The starting design was a 117-residue nanobody directed against an FCP1 homology domain-containing protein from Comamonadaceae.

Target sequence: MDTHQQPVWQAYPVQVLFIDFDGVLHPEFCHESQHFMHRDSFEAILRAFPKMDVVISSTWRLKRQLPELKALFSEDVAERVIGLTPLYAELENIPDRLVGYEREAECLAWLQRHDRASQSWLALDDRSWNFRPFNRNVFLLDGHVGLDANAAGGLLARLSQSC

Starting nanobody: EVQLVESGGGLVQPGGSLRLSCAASGGTSRDYPMGWFRQAPGKEREFVAAIVMGAGITAYADSVKGRFTISADNSKNTAYLQMNSLKPEDTAVYYCAKKGDDGNTDWGQGTLVTVSS

Predicted structure:
Amino acid sequence: MDTHQQPVWQAYPVQVLFIDFDGVLHPEFCHESQHFMHRDSFEAILRAFPKMDVVISSTWRLKRQLPELKALFSEDVAERVIGLTPLYAELENIPDRLVGYEREAECLAWLQRHDRASQSWLALDDRSWNFRPFNRNVFLLDGHVGLDANAAGGLLARLSQSC
Amino acid sequence: EVQLVESGGGLVQPGGSLRLSCAASGGTSRDYPMGWFRQAPGKEREFVAAIVMGAGITAYADSVKGRFTISADNSKNTAYLQMNSLKPEDTAVYYCAKKGDDGNTDWGQGTLVTVSS
């Protein structure tokens, strides 16, 4: 196939954003009154990139269904939260290279199941051990603070470079 | 269709300062990022800085952090790039860019910045 584009130099725009909650939308191990303290920053970034869909990868999905999880967001953002990743323990035929990289395997399984495996994606997560080393599809946050002002600027920079 | 009108380039000595402006017109929204990329001779276009005007979130490439500041005047739908402590390696054509609601990027005409003794 003849292509005139250089996808290595120009990343495709991120089309699917996988989000964790703990250590992302609020500090890991914070008091419940601080849950989602970074929601407004996340939503502002999501609104800045209107073509991105959101899929929840958080362990909060273990005890809540998608409609309840969507209700945690503003109405316009909730419409862009389109799914939950499958659970690692329930995955079949995990490629050998992904064994032990649970969150990455969950994200890739979601993409495969929805015929979006060729799309550009990014995961927001605070746990590097859940992704293969040097994975360019994870934006790692410091779980002690989550998506604070500095991290929100970094995410904006990362997304701006994928034009 | 968004039109971007750029100004503020020129020749400056190392250590000097310049301020670039980019005014957007034609049905733009403050929710979408606006900013600058630059392209030096023989190099690929690279990200410099961006701002989401409505939320005030700003972003910078590592090579310019602490020296460049992006800001906005929301009433004029205009972004500004204050470039301080300029170095010869900052020499490039600087392109204003703005994302639209369709996800496409509109580009300005480019403004030459030359940093030379």
């Amino acid at each position: 196939m003849d292509t005139h584009q250089q996808p290595v130099w120009q990343a495709y725009p991120v089309q699917v954003l996988f989000i964790d909650f703990d250590g992302v939308l609020h500090p890991e191990f914070c008091h419940e009154s601080q849950h989602f303290m970074h929601r407004d920053s996340f939503e502002a970034i999501l609104r800045a990139f209107p073509k991105m869909d959101v899929v929840i990868s958080s362990t909060w999905r273990l005890k809540r269904q998608l409609p309840e999880l969507k209700a945690l967001f503003s109405e316009d953002v909730a419409e862009r939260v389109i799914g939950l990743t499958p659970l690692y323990a329930e995955l079949e035929n995990i490629p050998d290279r992904l064994v032990g990289y649970e969150r990455e395997a969950e994200c890739l399984a979601w993409l495969q199941r929805h015929d979006r495996a060729s799309q550009s994606w990014l995961a927001l997560d605070d746990r590097s051990w859940n992704f293969r080393p040097f994975n360019r599809n994870v934006f790692l946050l410091d779980g002690h603070v989550g998506l604070d002002a500095n991290a929100a600027g970094g995410l904006l920079a990362r997304l701006s470079q994928s034009c | 269709e968004v039109q971007l009108v750029e100004s503020g380039g020129g020749l400056v000595q190392p250590g000097g300062s310049l301020r670039l402006s980019c005014a957007a017109s034609g049905g733009t929204s403050r929710d979408y990022p606006m900013g600058w990329f630059r392209q030096a001779p023989g190099k690929e276009r690279e990200f410099v800085a961006a701002i989401v005007m409505g939320a005030g979130i700003t972003a910078y490439a590592d090579s310019v952090k602490g020296r460049f500041t992006i800001s906005a005047d929301n009433s004029k739908n205009t972004a500004y790039l204050q470039m301080n402590s300029l170095k010869p390696e900052d020499t490039a054509v600087y392109y204003c860019a703005k994302k639209g609601d369709d996800g496409n990027t509109d580009w300005g005409q480019g403004t030459l910045v030359t940093v030379s003794s």

All structures were computed, and every change in binding reflects how a structure prediction rated the interface, not a measurement. Numbering is sequential along each chain and follows no antibody scheme.

The nanobody sat against a largely helical surface. Its CDR1 residues Tyr32 and Pro33 covered the target's Ala48, Phe49 and Pro50, while Pro33 and the CDR2 residues Val52, Ile57 and Ala59 gathered around target Leu156. Framework Phe47 lay against target Ala157, Ser160 and Gln161. In CDR3, Lys99 met target Phe49, and the Asp102 backbone hydrogen-bonded to target Lys51. Each nanobody mutant was made from the best design so far, termed the parent sequence.

## Mutant 1

Aspartate 31 was changed to tyrosine and tyrosine 32 to glutamine. Asp31 had grazed target Arg47 and Ala48, and Tyr32 had rested on Ala48 and Pro50. The pair was predicted to strongly disfavor complex formation. Tyr31 reached target Arg47, but Gln32 found no stable partner. Losing the ring at 32 may have been costly, although neither mutation was tested alone.

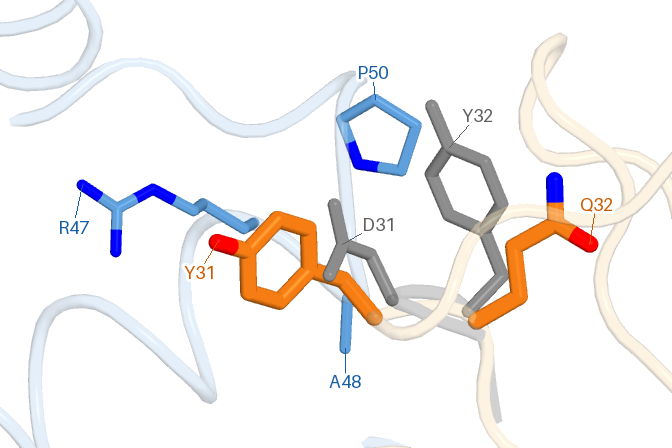
Aspartate 31 to tyrosine and tyrosine 32 to glutamine, with old side chains in gray, new ones in orange, and target Arg47, Ala48 and Pro50 in blue. Here and below, any dashes link polar atoms that lie close in one sampled model; a bond that most other predictions lack is treated as absent in the text.

## Mutant 2

Glycine 103, in marginal contact with target Lys51, was mutated to serine. Modelled binding rose, and this mutant became the parent sequence. Ser103 made no persistent contact and the binder's Asp102 lost its hydrogen bond to Lys51, so the contacts did not explain the gain.

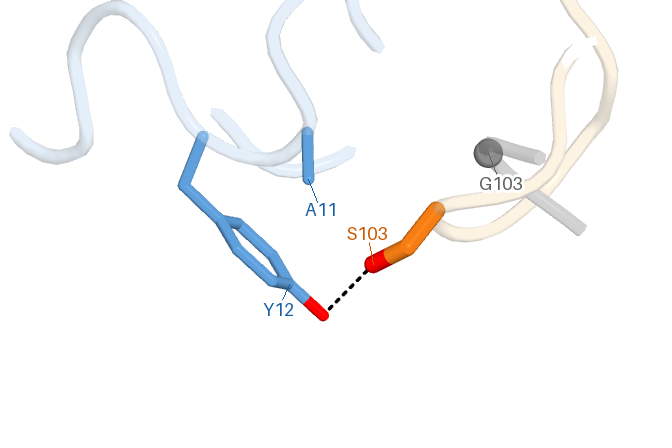
Glycine 103 to serine near target Ala11 and Tyr12, with the old binder superposed on the new pose.

## Mutant 3

Threonine 105, which lay against target Trp9 and hydrogen-bonded to its backbone, was changed to leucine. The swap left a weaker predicted binder. Leu105 met target Cys163 instead, while binder Ser103 gained target Lys51 and binder Pro33 lost target Leu156. Leucine has no hydroxyl, and the missing hydrogen bond probably contributed.

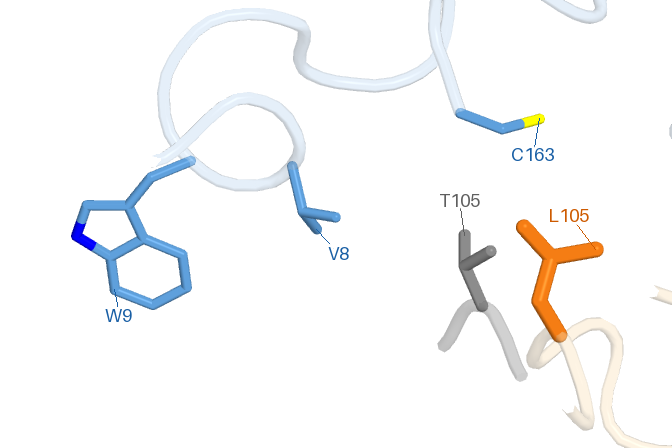
Threonine 105 to leucine, with target Val8, Trp9 and Cys163.

## Mutant 4

Aspartate 101, which only brushed target Pro50 and Lys51, was mutated to leucine. The effect was to reduce computed binding. Leu101 merely skimmed Pro50, so a charged group may have been traded for a hydrophobic one with nowhere to bury itself.

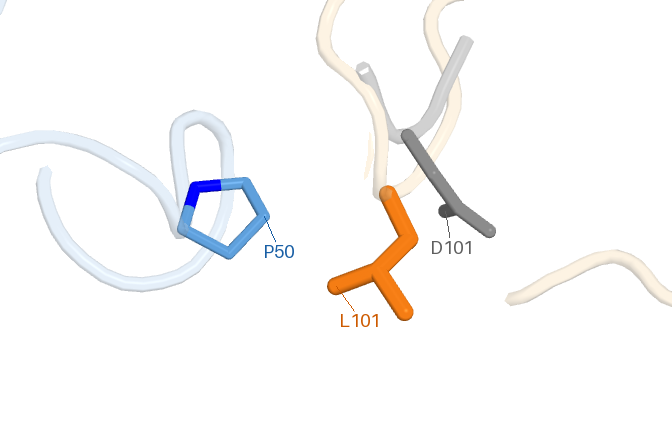
Aspartate 101 to leucine, beside target Pro50.

## Mutant 5

Proline 33 was changed to valine. In the parent sequence it touched target Trp9, Ala48, Phe49 and Leu156. The mutation was predicted to disfavor complex formation. Val33 kept only Trp9 and Phe49, and neighboring Tyr32 came away from target Ala48 and Pro50. This looser CDR1 fit apparently outweighed new contacts made by binder Arg45, Ala50 and Ile57.

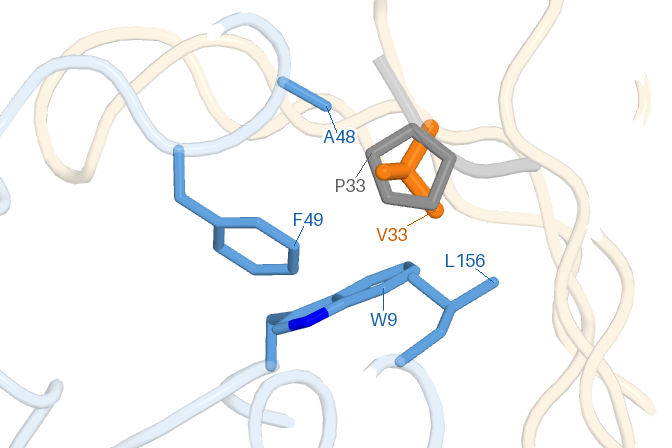
Proline 33 to valine, among target Trp9, Ala48, Phe49 and Leu156.

## Mutant 6

Aspartate 31 to asparagine was combined with serine 103 to phenylalanine. Asp31 had leaned on target Arg47, whereas Ser103 had no regular partner. Binding dropped in the model. Asn31 retained Arg47 and Phe103 reached target Phe49 and Lys51, but binder Lys99 lost Phe49 and binder Pro33 lost target Leu156. The ring may have displaced existing packing, though its effect was not isolated.

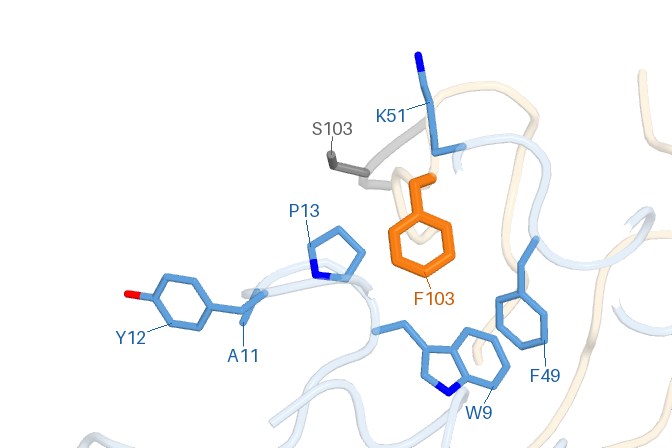
Serine 103 to phenylalanine, with target residues including Trp9, Phe49 and Lys51.

## Mutant 7

Tyrosine 32 was changed to histidine, proline 33 to alanine and aspartate 101 to glutamate. On the target, Tyr32 had covered Ala48 and Pro50, Pro33 had touched Trp9, Ala48, Phe49 and Leu156, and Asp101 had grazed Pro50 and Lys51. Together the mutations gave a stronger predicted binder, and all three were carried forward.

Ala33 kept only Trp9, His32 and Glu101 made glancing contacts, and binder Asp31 stopped packing against target Arg47. However, binder Ala50, Val52 and Ile57 gained target Leu156, Ala44 and Ser41, respectively. A slimmer CDR1 may have let the CDR2 region settle closer, but no single mutation could be credited.

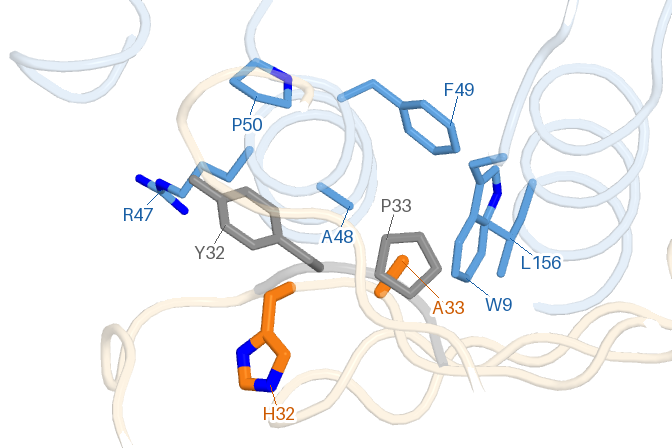
Proline 33 to alanine and tyrosine 32 to histidine, with target Trp9, Arg47 to Pro50, and Leu156.

## Mutant 8

Alanine 59 was mutated to methionine and lysine 98 to valine. Ala59 had sat against target Leu156 and Ala157, while Lys98 scarcely reached target Trp9. The pair greatly reduced predicted binding, and the nanobody could no longer be placed reliably. Methionine may have been too long to fit against the helix, or valine may have disturbed the base of CDR3.

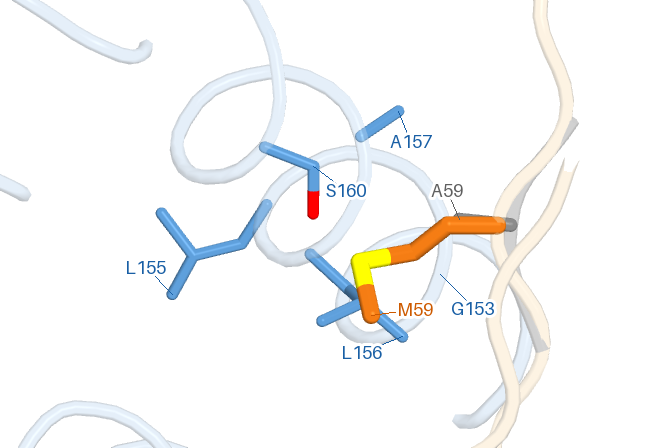
Alanine 59 to methionine, superposed on the parent's pose near target Gly153, Leu156, Ala157 and Ser160.

## Mutant 9

Alanine 33, in contact with target Trp9, was changed to asparagine, and glutamate 101, at the edge of target Pro50, to aspartate. Complex formation was strongly disfavored in the prediction. Asn33 kept Trp9, touched target Ala48 and hydrogen-bonded to its backbone, while Asp101 remained peripheral. The new bond may not have repaid the cost of burying an amide among nonpolar residues, although the two mutations were not separated.

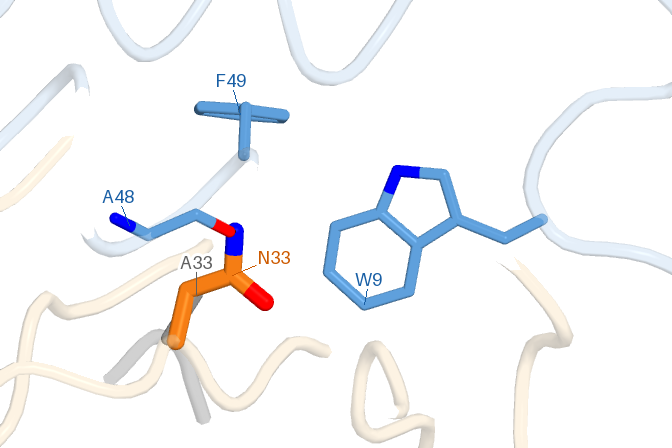
Alanine 33 to asparagine, with target Trp9, Ala48 and Phe49.

## Mutant 10

Threonine 105, still packed against target Trp9 and bonded to its backbone, was mutated to methionine. Modelled binding fell sharply. Met105 shifted to target Cys163, binder Ala33 lost Trp9, and binder Trp107 lost both its packing and its hydrogen bond with target Pro7. As with leucine, a larger side chain lacking the hydroxyl seemed to loosen the hold on the target's N-terminal loop.

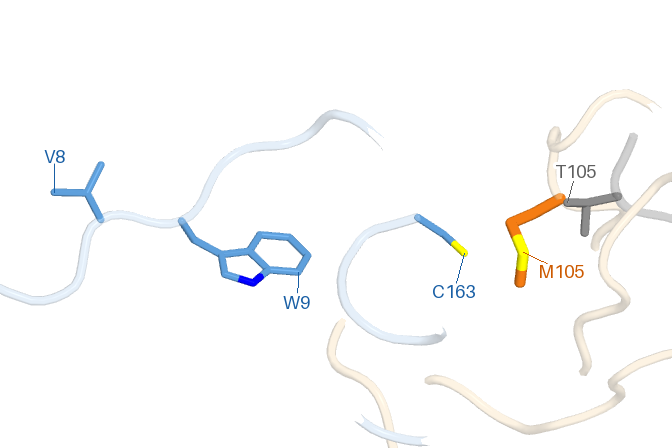
Threonine 105 to methionine, with target Val8, Trp9 and Cys163.

## Mutant 11

Aspartate 31 was changed to asparagine, alanine 33 to leucine and serine 103 to glycine. Asp31 had touched target Ala44 and formed a salt bridge with Arg47, while Ala33 and Ser103 had met target Trp9 and Lys51, respectively. The result was predicted to bind about equally well, and the parent sequence was retained.

Leu33 added target Ala48, Phe49 and Leu156, but Asn31 touched Arg47 without a salt bridge, Gly103 made only faint contacts and binder Ala50 lost Leu156. Gains and losses may have cancelled.

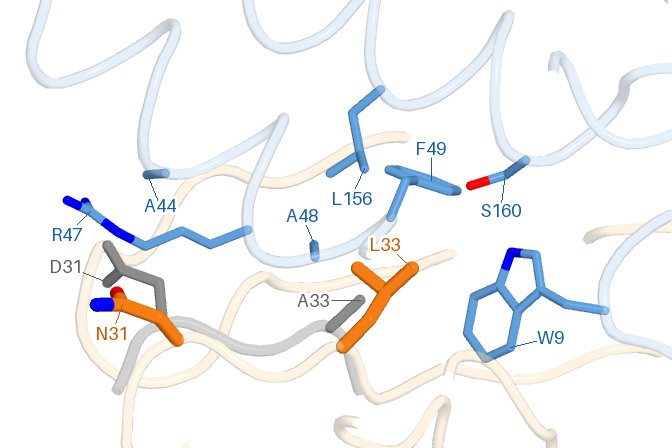
Alanine 33 to leucine and aspartate 31 to asparagine, with target residues including Trp9, Arg47, Phe49 and Leu156.

## Mutant 12

Alanine 33, resting on target Trp9, was mutated to tyrosine, and serine 103, against target Lys51, to glutamate. The combination improved computed binding and became the parent sequence.

Tyr33 spanned target Ala48, Phe49, Leu156 and Ser160, hydrogen-bonding to the last, and Glu103 stayed against Lys51. Binder Asp31 gained packing with target Arg47, while binder Ala50, Ala97 and Lys99 lost Trp9. The ring plausibly filled the space between two target helices, and a negative charge beside Lys51 may also have helped.

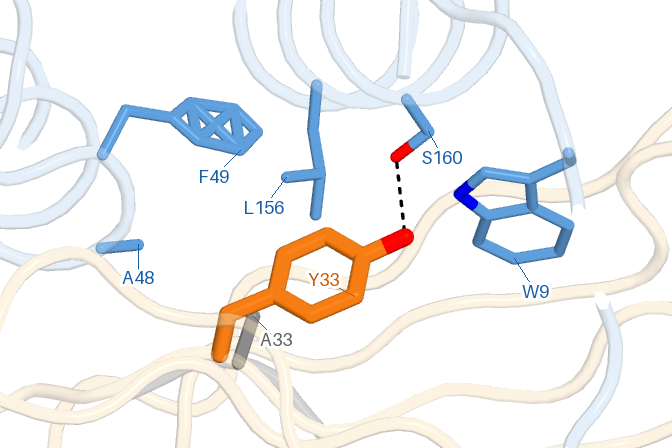
Alanine 33 to tyrosine, among target Trp9, Ala48, Phe49, Leu156 and Ser160.

## Mutant 13

Tyrosine 33, which touched target Ala48, Phe49 and Leu156 and bonded to Ser160, was changed to leucine. This was predicted to disfavor complex formation. Leu33 met target Trp9, Phe49 and Leu156 but not Ala48 or Ser160. Nearby binder residues gained contacts with target Pro7 and Trp9, while binder Ala50 lost Leu156. This single mutation showed a preference for tyrosine, probably for its reach and its hydroxyl.

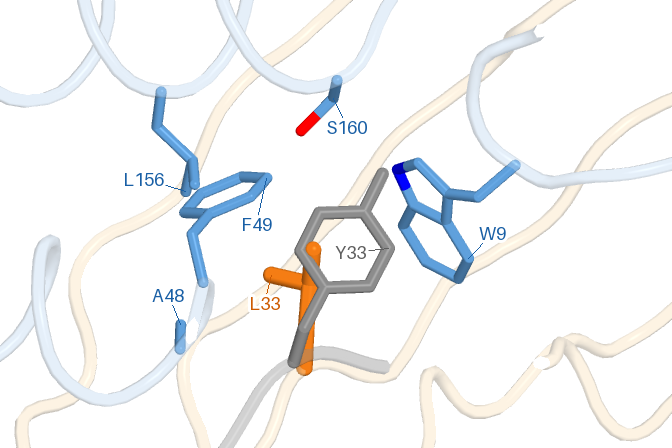
Tyrosine 33 to leucine, among target Trp9, Ala48, Phe49, Leu156 and Ser160.

## Mutant 14

Alanine 55 was mutated to tryptophan and glycine 100 to glutamine. They had lightly touched target Ala44 and Pro50, respectively. Binding dropped steeply in the model. Trp55 lay on target Asp40 and Ala44, Gln100 stayed marginal, and binder Asp31 lost target Ala44 and Arg47, salt bridge included. The indole may have crowded out CDR1, though the loss of a flexible glycine could also have mattered.

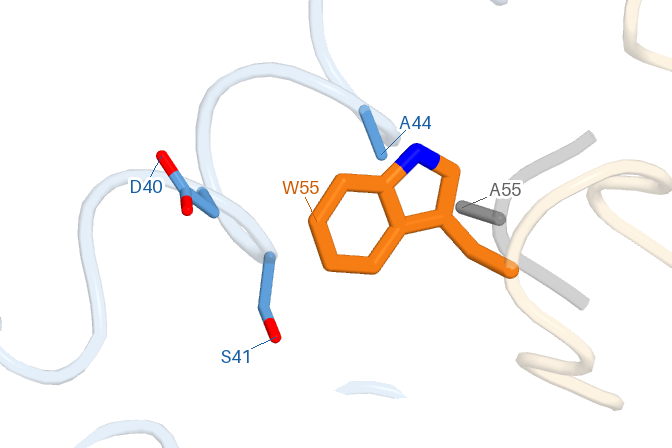
Alanine 55 to tryptophan, with target Asp40, Ser41 and Ala44.

## Mutant 15

Aspartate 31 was changed to asparagine and glutamate 103 to aspartate. Asp31 had contacted target Ala44 and paired with Arg47, and Glu103 had lain against target Lys51. The swaps left an about equally good predicted binder and were not kept. Asn31 held both partners, with a hydrogen bond replacing the salt bridge, while Asp103 touched target Pro50 and Lys51 and bonded to the Lys51 backbone. The salt bridge thus appeared replaceable, at least in this pairing.

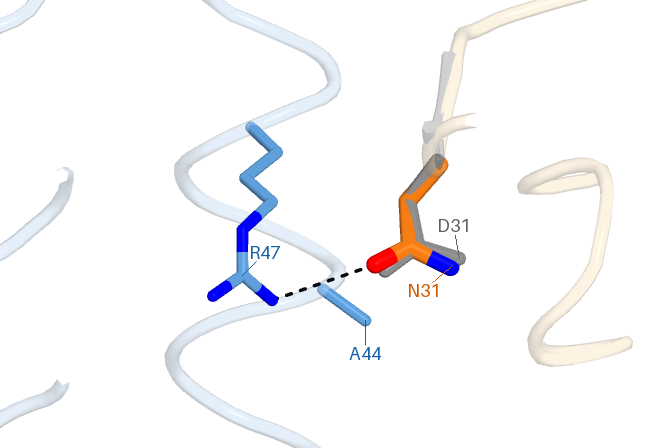
Aspartate 31 to asparagine, with target Ala44 and Arg47.

## Final design and target preferences

Mutant 12 was the best design, with a confidently modelled interface and far better predicted binding than the start. Its net mutations were tyrosine 32 to histidine, proline 33 to tyrosine, aspartate 101 to glutamate and glycine 103 to glutamate.

Final nanobody: EVQLVESGGGLVQPGGSLRLSCAASGGTSRDHYMGWFRQAPGKEREFVAAIVMGAGITAYADSVKGRFTISADNSKNTAYLQMNSLKPEDTAVYYCAKKGEDENTDWGQGTLVTVSS

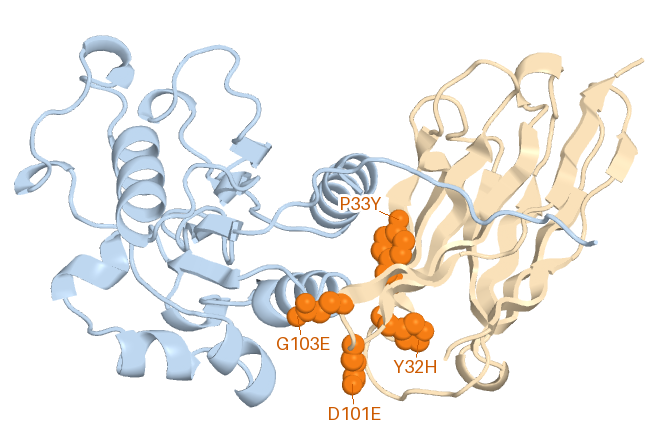
The final complex, with the target in pale blue, the binder in pale orange and side chains that differ from the start as orange spheres.

The predictions favored a binder that covered the target's nonpolar patch at Ala48, Phe49 and Leu156. Tyrosine suited binder position 33, supplying a ring for that patch and a hydroxyl for target Ser160. Binder Phe47, Ala50, Val52, Ile57 and Ala59 completed the hydrophobic packing on the helices, Lys99 met target Phe49, and Arg45 and Trp107 flanked target Trp9. At the rim, acidic or hydrogen-bonding side chains at binder positions 31 and 103 suited target Arg47 and Lys51.

The predictions also favored keeping threonine at 105 over longer nonpolar residues, and disfavored leucine at 101 and valine at 33. On the less certain evidence of combined mutations, they argued against asparagine at 33 and against bulky side chains at 55, 59 and 103.